Client: My target is an RNA-binding protein from Bacteroidota, possibly just one domain of it. The site is a largely helical surface mixing hydrophobic and charged side chains.

Target: MRRSNTQSLSEVLKQYIEENRMERKLKEVDIVQGWENLLGKTIARYTRNIYIRNRILYVEITSAVVKNELFLMREEICRRINENAGDEMITRIVFK

Starting nanobody: EVQLVESGGGLVQPGGSLRLSCTASGMISALYIMGWYRQAPGNQRELAATIELRIFPNYADSVKGRFTISRDKNTVYLQMNSLKPEDTAVYYCHLELRLGRGGSVDYWGQGTQVTVSS

Predicted structure:
């Protein structure tokens, strides 16, 4: 299929960009919602806030002991999250 | 792939103590729950104790205060004190590996006999 004018090409590029952005947003939502399935209900109970910004997963943990345990496992958790997403969605995790 | 090797069972008098250990080999993750289930003759296998992240133990009511579960890396220990004849059972090491997205895989040891003779 050929595109023969600038308006048609620009419209296709805009649609492609929006679809890709939406796909990434959906994957980010899946990662945030999947935290309990990956870590379990006990750990989720100590998780106050979780979000992705600039490919970094930020996780607020309400217990210093739990936070330290998860920090020791942070690279494993990051790897598992990306594997489940089928894409390198995050590059690291920050526990706060 | 994952193999669970148990040890520490045996025969003990009422009031005695035993310490079970179980080592998981072939481990690929630390995102798992380890623990012990037990099965007396004629009964279903039941939970005795589990531990998550080395810091979240869970106990059956029947063993609370007498059993202590602990974990060091891929080895789990069950300290059994004040043993009673009703604790007589085959004790099975258990590992639940979470896969994410709601899935998990269970691994079981071969079992070790604990006998508390009156």
């Amino acid at each position: 299929m050929r595109r023969s004018n600038t308006q048609s090409l620009s419209e296709v590029l805009k649609q492609y960009i929006e679809e890709n952005r939406m796909e990434r947003k959906l994957k980010e939502v899946d990662i945030v919602q999947g935290w309990e399935n990956l870590l379990g209900k006990t750990i989720a109970r100590y998780t106050r806030n979780i979000y992705i910004r600039n490919r970094i997963l930020y996780v607020e943990i309400t217990s210093a002991v739990v936070k330290n345990e998860l920090f020791l496992m942070r690279e494993e958790i990051c790897r598992r999250i990306n594997e489940n997403a089928g894409d390198e969605m995050i590059t690291r995790i920050v526990f706060k | 792939e994952v193999q669970l090797v148990e040890s520490g069972g045996g025969l003990v008098q009422p009031g005695g103590s035993l310490r079970l250990s179980c080592t998981a080999s072939g481990m690929i993750s630390a995102l798992y729950i380890m623990g012990w289930y037990r099965q007396a003759p004629g009964n279903q296998r039941e939970l005795a104790a589990t531990i998550e992240l080395r810091i979240f133990p869970n106990y059956a009511d029947s063993v609370k205060g007498r059993f202590t579960i602990s974990r060091d890396k891929n080895t789990v220990y069950l300290q059994m004190n004040s043993l009673k004849p009703e604790d007589t059972a085959v004790y099975y090491c258990h590992l639940e590996l979470r896969l994410g997205r709601g899935g998990s895989v269970d691994y079981w040891g071969q079992g070790t006999q604990v006998t508390v003779s009156s």

Consultant: The structures and binding changes here all come from computational prediction, not laboratory measurement. Numbering runs sequentially along each chain, without an antibody scheme. Mutations are always in the binder, and each candidate is compared with the baseline, the best design so far.

Client: In CDR1, L31 rests on the target's L38, M73, E76, I77 and R80, while Y32 has no steady contact. True or false: L31M/Y32S would outperform the baseline.

Consultant: False, they are predicted to tie, so the baseline stays. Methionine lies against the target's L38, L39 and R80, apparently trading one set of contacts for another. Serine makes no steady contact either.

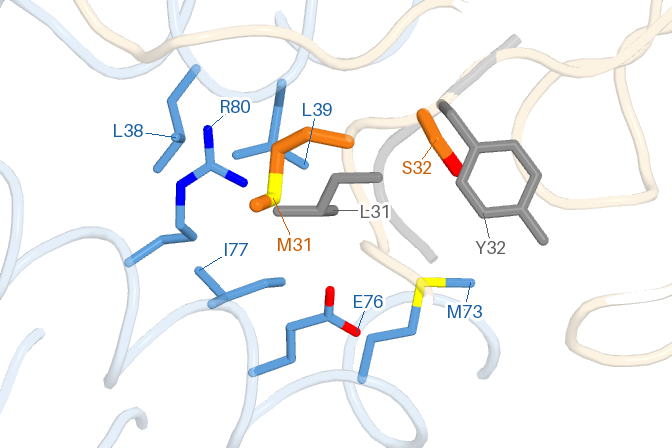
L31M/Y32S near the target's L38, L39 and R80, with old side chains gray, new ones orange and target residues blue. The close-ups each come from a single predicted structure, whose polar contacts are dashed; only those that persist from model to model count as bonds in the text.

Client: In CDR2, E52 hydrogen-bonds to the target's T42, and I55 covers V65, V66 and E69. G100 in CDR3 grazes N37, L38, R80 and N84. Does E52N/I55N/G100V tighten or loosen the complex?

Consultant: It loosens the modelled complex greatly, leaving no reliable placement for the binder. Putting polar asparagine against valines may hurt, but the mutations cannot be judged separately.

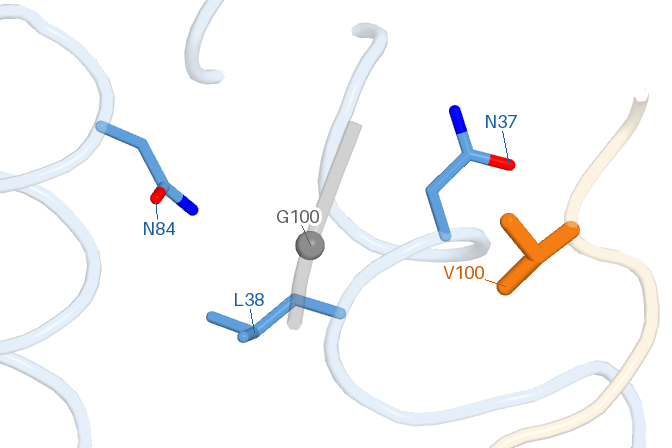
G100V laid onto the earlier design's pose, beside the target's N37, L38 and N84.

Client: L99's backbone hydrogen-bonds to the target's R80. How does L99T compare?

Consultant: It probably matches the baseline in predicted binding. Threonine only brushes the target's R80 and N84, so the bond seems dispensable.

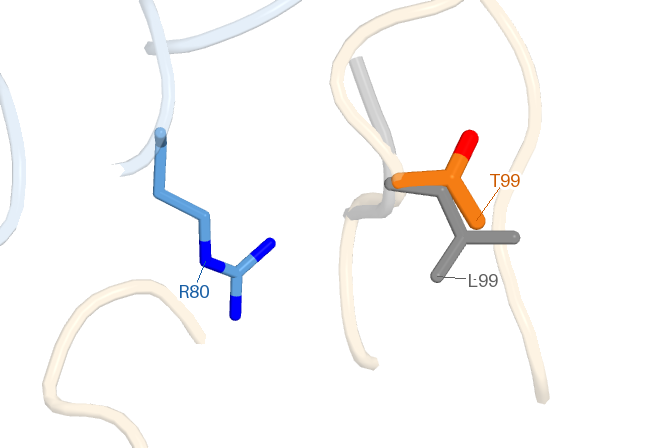
L99T beside the target's R80.

Client: Take L31 and Y32 again, plus G100 with its faint contacts. Does L31M/Y32S/G100L sacrifice binding strength?

Consultant: No, predicted strength improves, and this becomes the baseline. L100 settles against the target's I31, G34, L38, N84 and A85, with backbone hydrogen bonds to N37 and N84. Since L31M/Y32S alone ties, the gain points to G100L, which probably buries hydrophobic surface that glycine leaves open.

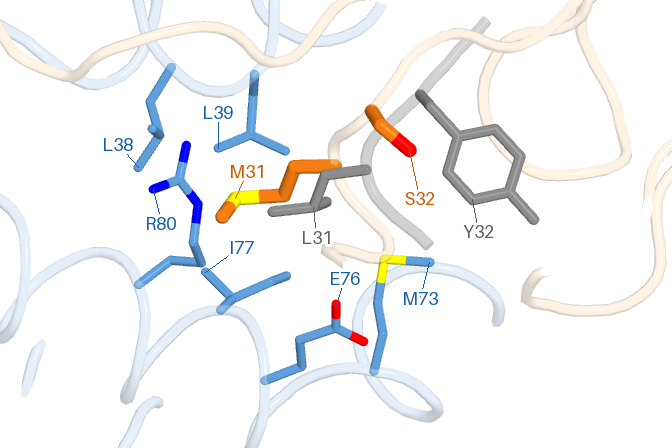
L31M/Y32S amid the target's L38, L39, I77 and R80.

Client: A30 now touches the target's E76, L97 touches R80, and L100 occupies that patch. Is A30L/L97I/L100H favourable?

Consultant: No, the prediction is unfavourable. L30 adds contact with the target's M73, but I97 hardly reaches R80, and H100 loses I31, L38 and A85. The more polar histidine may suit that patch poorly, though it is not isolated.

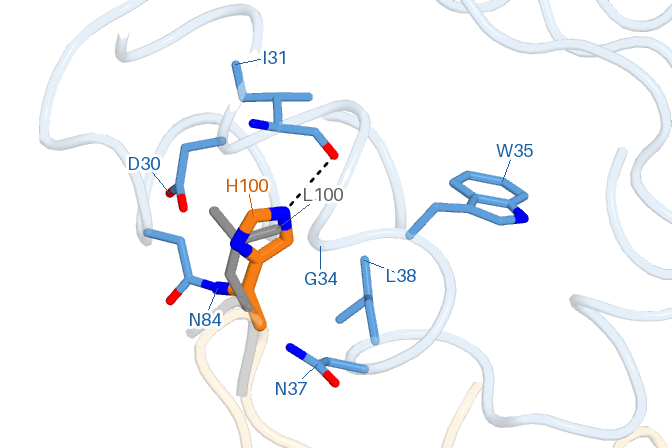
L100H among the target's I31, G34, N37, L38 and N84.

Client: I28 only skims the target's E76. My colleague expects I28E to bind more poorly. Is that so?

Consultant: No, it is predicted to bind more strongly and becomes the baseline. Glutamate forms a salt bridge with the target's R79, plausibly giving an underused position a charged partner.

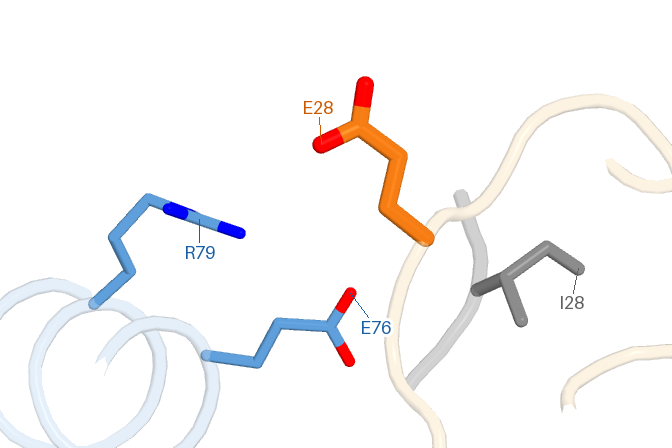
I28E with the target's E76 and R79.

Client: I33 has no steady contact, and L99 now grazes the target's N37, L38 and N84. True or false: I33P/L99T would outperform the baseline.

Consultant: True, by a large predicted margin, so both carry forward. Neither position changes its contacts, though elsewhere E28 and R54 gain backbone hydrogen bonds to the target's R80 and E69, and some other contacts disappear. Proline might steady the loop, but the contacts do not explain the gain, and L99T's tie on an earlier baseline cannot settle the credit.

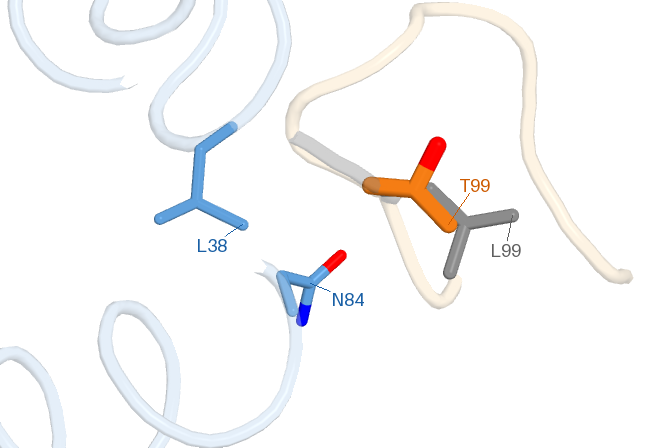
L99T near the target's L38 and N84.

Client: A30 now sits on the target's M73, its backbone bonded to E76. Does A30I tighten or loosen the complex?

Consultant: It loosens the modelled complex. Isoleucine keeps those contacts, but neighbouring E28 and S29 lose backbone bonds to the target's R80 and E76. The added bulk may displace CDR1.

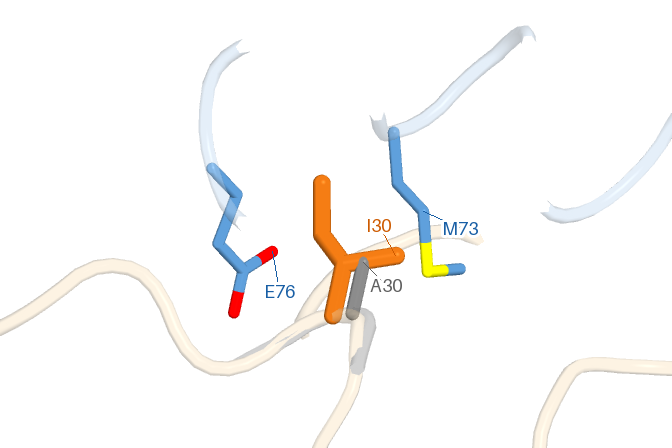
A30I against the target's M73 and E76.

Client: E28 pairs with the target's R79, M31 contacts L38, L39, E76, I77 and R80, and L100 covers I31, G34, L38 and N84. How does E28S/M31I/L100A compare?

Consultant: It probably underperforms in predicted binding. Serine bonds to the target's E76 but gives up the salt bridge, isoleucine swaps L38 for M73, and alanine loses I31, G34 and L38. Any of these could contribute.

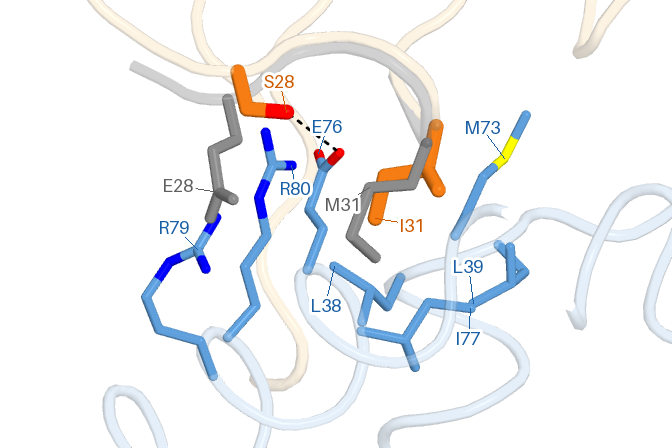
M31I and E28S near the target's L38, M73, E76, R79 and R80.

Client: I55 lies on the target's V65, V66 and E69, and F56 on T42, Y46 and V66. Does I55A/F56W sacrifice strength?

Consultant: Yes, predicted strength drops. Alanine has no steady contact, and tryptophan exchanges the target's Y46 for E69. Reduced hydrophobic coverage is a plausible cause, with neither mutation isolated.

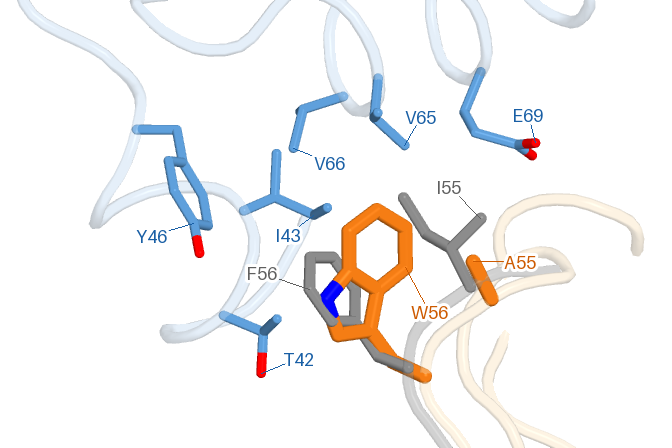
F56W and I55A by the target's T42, Y46, V65, V66 and E69.

Client: M31 nestles between the target's L38 and I77, while R101 scarcely touches N37. Is M31W/R101T favourable?

Consultant: No, it is predicted to be unfavourable. Tryptophan adds contact with the target's M73 and a hydrogen bond to L38's backbone, while threonine stays peripheral. The binder's L53 loses the target's L70, so the large ring may shift the fit, though R101T could also matter.

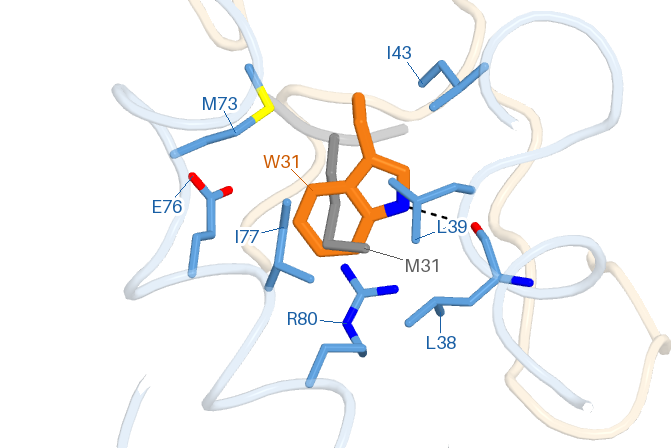
M31W among the target's L38, L39, M73, I77 and R80.

Client: L53 contacts the target's I43, E69, L70 and M73. Is my colleague justified in expecting weaker binding from L53F?

Consultant: No, predicted binding is comparable, and leucine stays. Phenylalanine touches the target's L39, I43, L70 and M73, suggesting room for a larger hydrophobic group without a benefit.

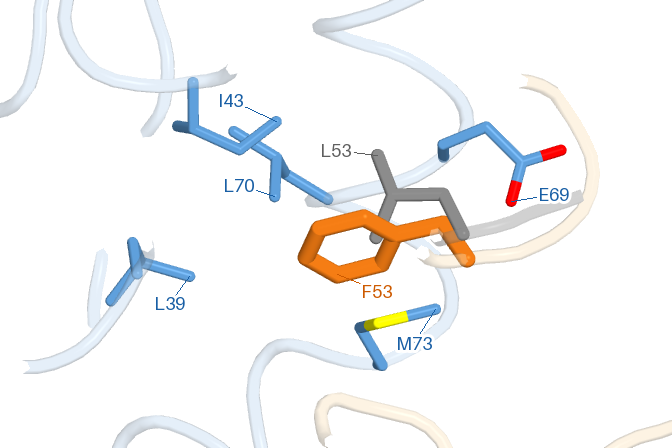
L53F with the target's L39, I43, L70 and M73.

Client: L100 rests on the target's I31, G34, L38 and N84. True or false: L100F would outperform the baseline.

Consultant: False, it is predicted to underperform. The ring also reaches the target's I81 and M89, but E28 and S29 lose backbone bonds to R80 and E76. Extra bulk here may unseat CDR1.

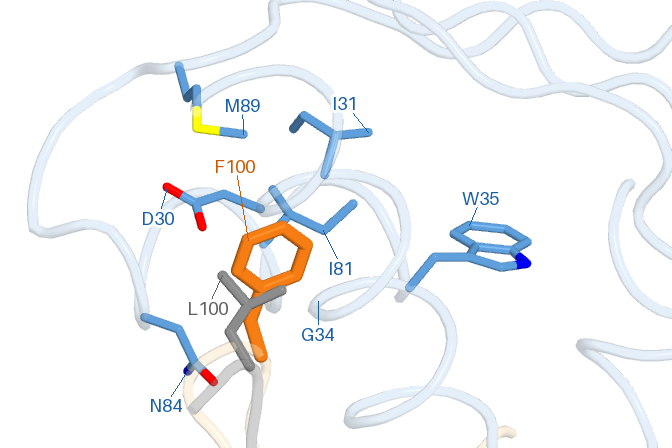
L100F near the target's I31, G34, I81, N84 and M89.

Client: M27 brushes the target's R80, and L53 sits among I43, E69, L70 and M73. Does M27E/L53E tighten or loosen the complex?

Consultant: The modelled complex loosens sharply. E27 takes over E28's salt bridge to the target's R79 and lies near the like-charged E83. E53 retains only I43. A charge in that hydrophobic patch is probably costly, but either mutation may contribute.

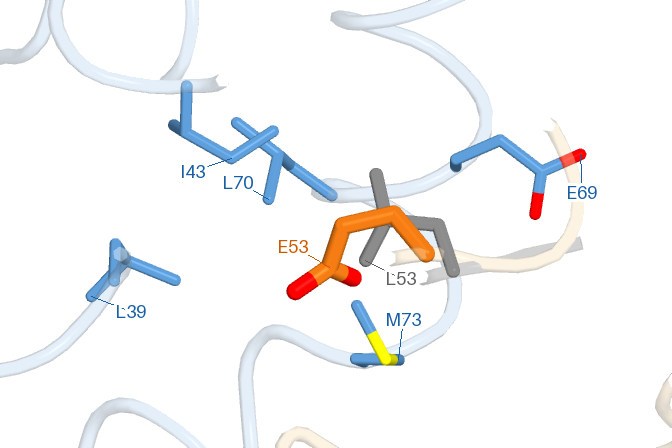
L53E beside the target's I43, E69, L70 and M73.

Client: With L53 in those same surroundings, how does L53I compare?

Consultant: It probably matches the baseline's predicted binding. Isoleucine keeps the target's I43, E69 and M73 but loses L70. Hydrophobic character seems to matter more than exact shape.

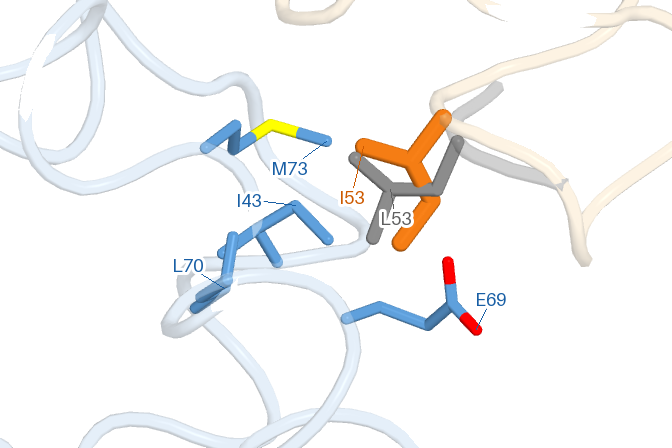
L53I with the target's I43, E69, L70 and M73.

Client: R54 makes a salt bridge and a backbone hydrogen bond with the target's E69. Does R54E sacrifice strength?

Consultant: No, predicted strength is preserved, and the baseline stays. The backbone bond survives although like charges now sit close together, so the salt bridge apparently contributes little.

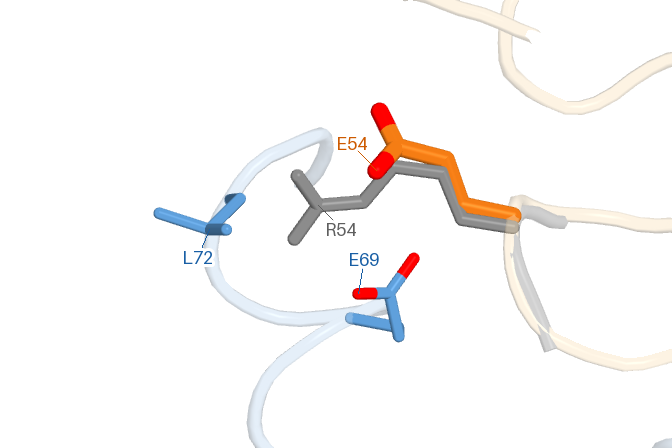
R54E near the target's E69 and L72.

Client: R54 engages the target's E69, F56 lies on T42, Y46 and V66, and R101 grazes N37. Is R54I/F56W/R101W favourable?

Consultant: No, the prediction is unfavourable. I54 touches the target's E69 without either bond, W56 adds I43, and W101 reaches D30. Meanwhile E52 loses its bond to the target's T42, and L53 loses L70. CDR2 may sit less well, but no single mutation can be blamed.

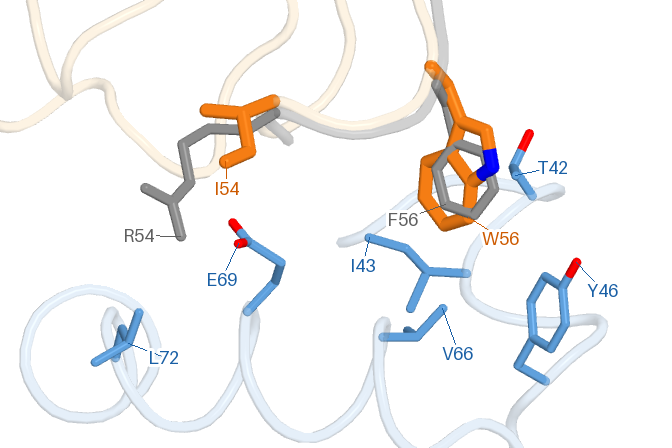
F56W and R54I by the target's T42, I43, Y46, V66 and E69.

Client: S32 makes only glancing contact with the target's R80. My colleague expects S32K to bind more poorly. Do you agree?

Consultant: Yes, predicted binding is far weaker. Lysine forms a salt bridge with the target's E76 but presses against the positive R80, and E28 loses its bridge to R79. Repulsion and a disturbed CDR1 probably outweigh the new pairing.

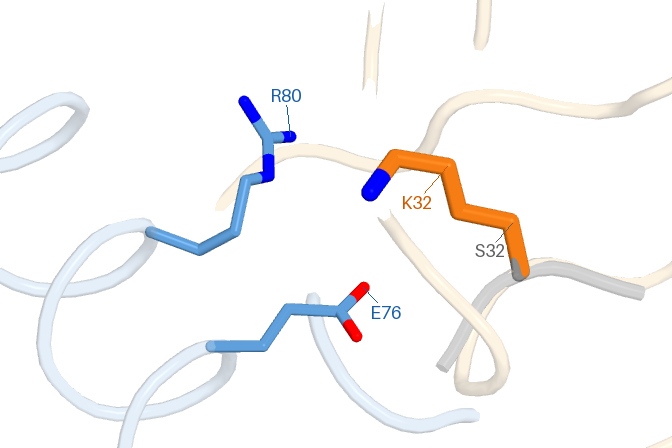
S32K with the target's E76 and R80.

Client: Which design is best overall, and what does this target want?

Consultant: The best carries I28E/L31M/Y32S/I33P/L99T/G100L. It is predicted to bind far better than the start, with a confidently modelled interface.

Final nanobody: EVQLVESGGGLVQPGGSLRLSCTASGMESAMSPMGWYRQAPGNQRELAATIELRIFPNYADSVKGRFTISRDKNTVYLQMNSLKPEDTAVYYCHLELRTLRGGSVDYWGQGTQVTVSS

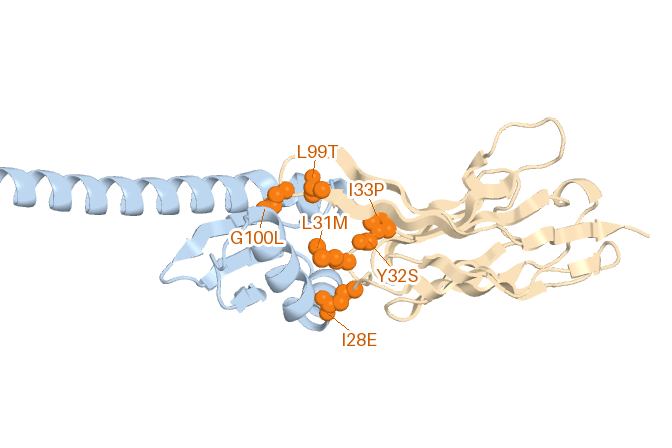
The whole final complex, with the target pale blue, the binder pale orange and side chains that differ from the start as orange spheres.

Consultant: In CDR1, the predictions favor glutamate at 28 facing the target's R79, small alanine at 30 over M73, and methionine or leucine at 31 near L38 and I77. In CDR3, they favor leucine at 100 against the target's I31, G34 and L38, while the binder's R98 lies along L38, L39 and G40. P33 and T99 are favored together, for unclear reasons.

In CDR2, position 53 accepts leucine, isoleucine or phenylalanine against the target's I43 and M73, and the charge at 54 matters little. The binder's E52, bonded to the target's T42, and its hydrophobic I55 and F56, around the target's V66, look worth keeping, though none is changed alone.

The predictions disfavor isoleucine at 30, lysine at 32 and phenylalanine at 100. Less certainly, from combined mutations, they discourage tryptophan at 31 or 56 and polar replacements at 53, 55 or 100. Added contacts appear to help only when the rest of the interface stays seated.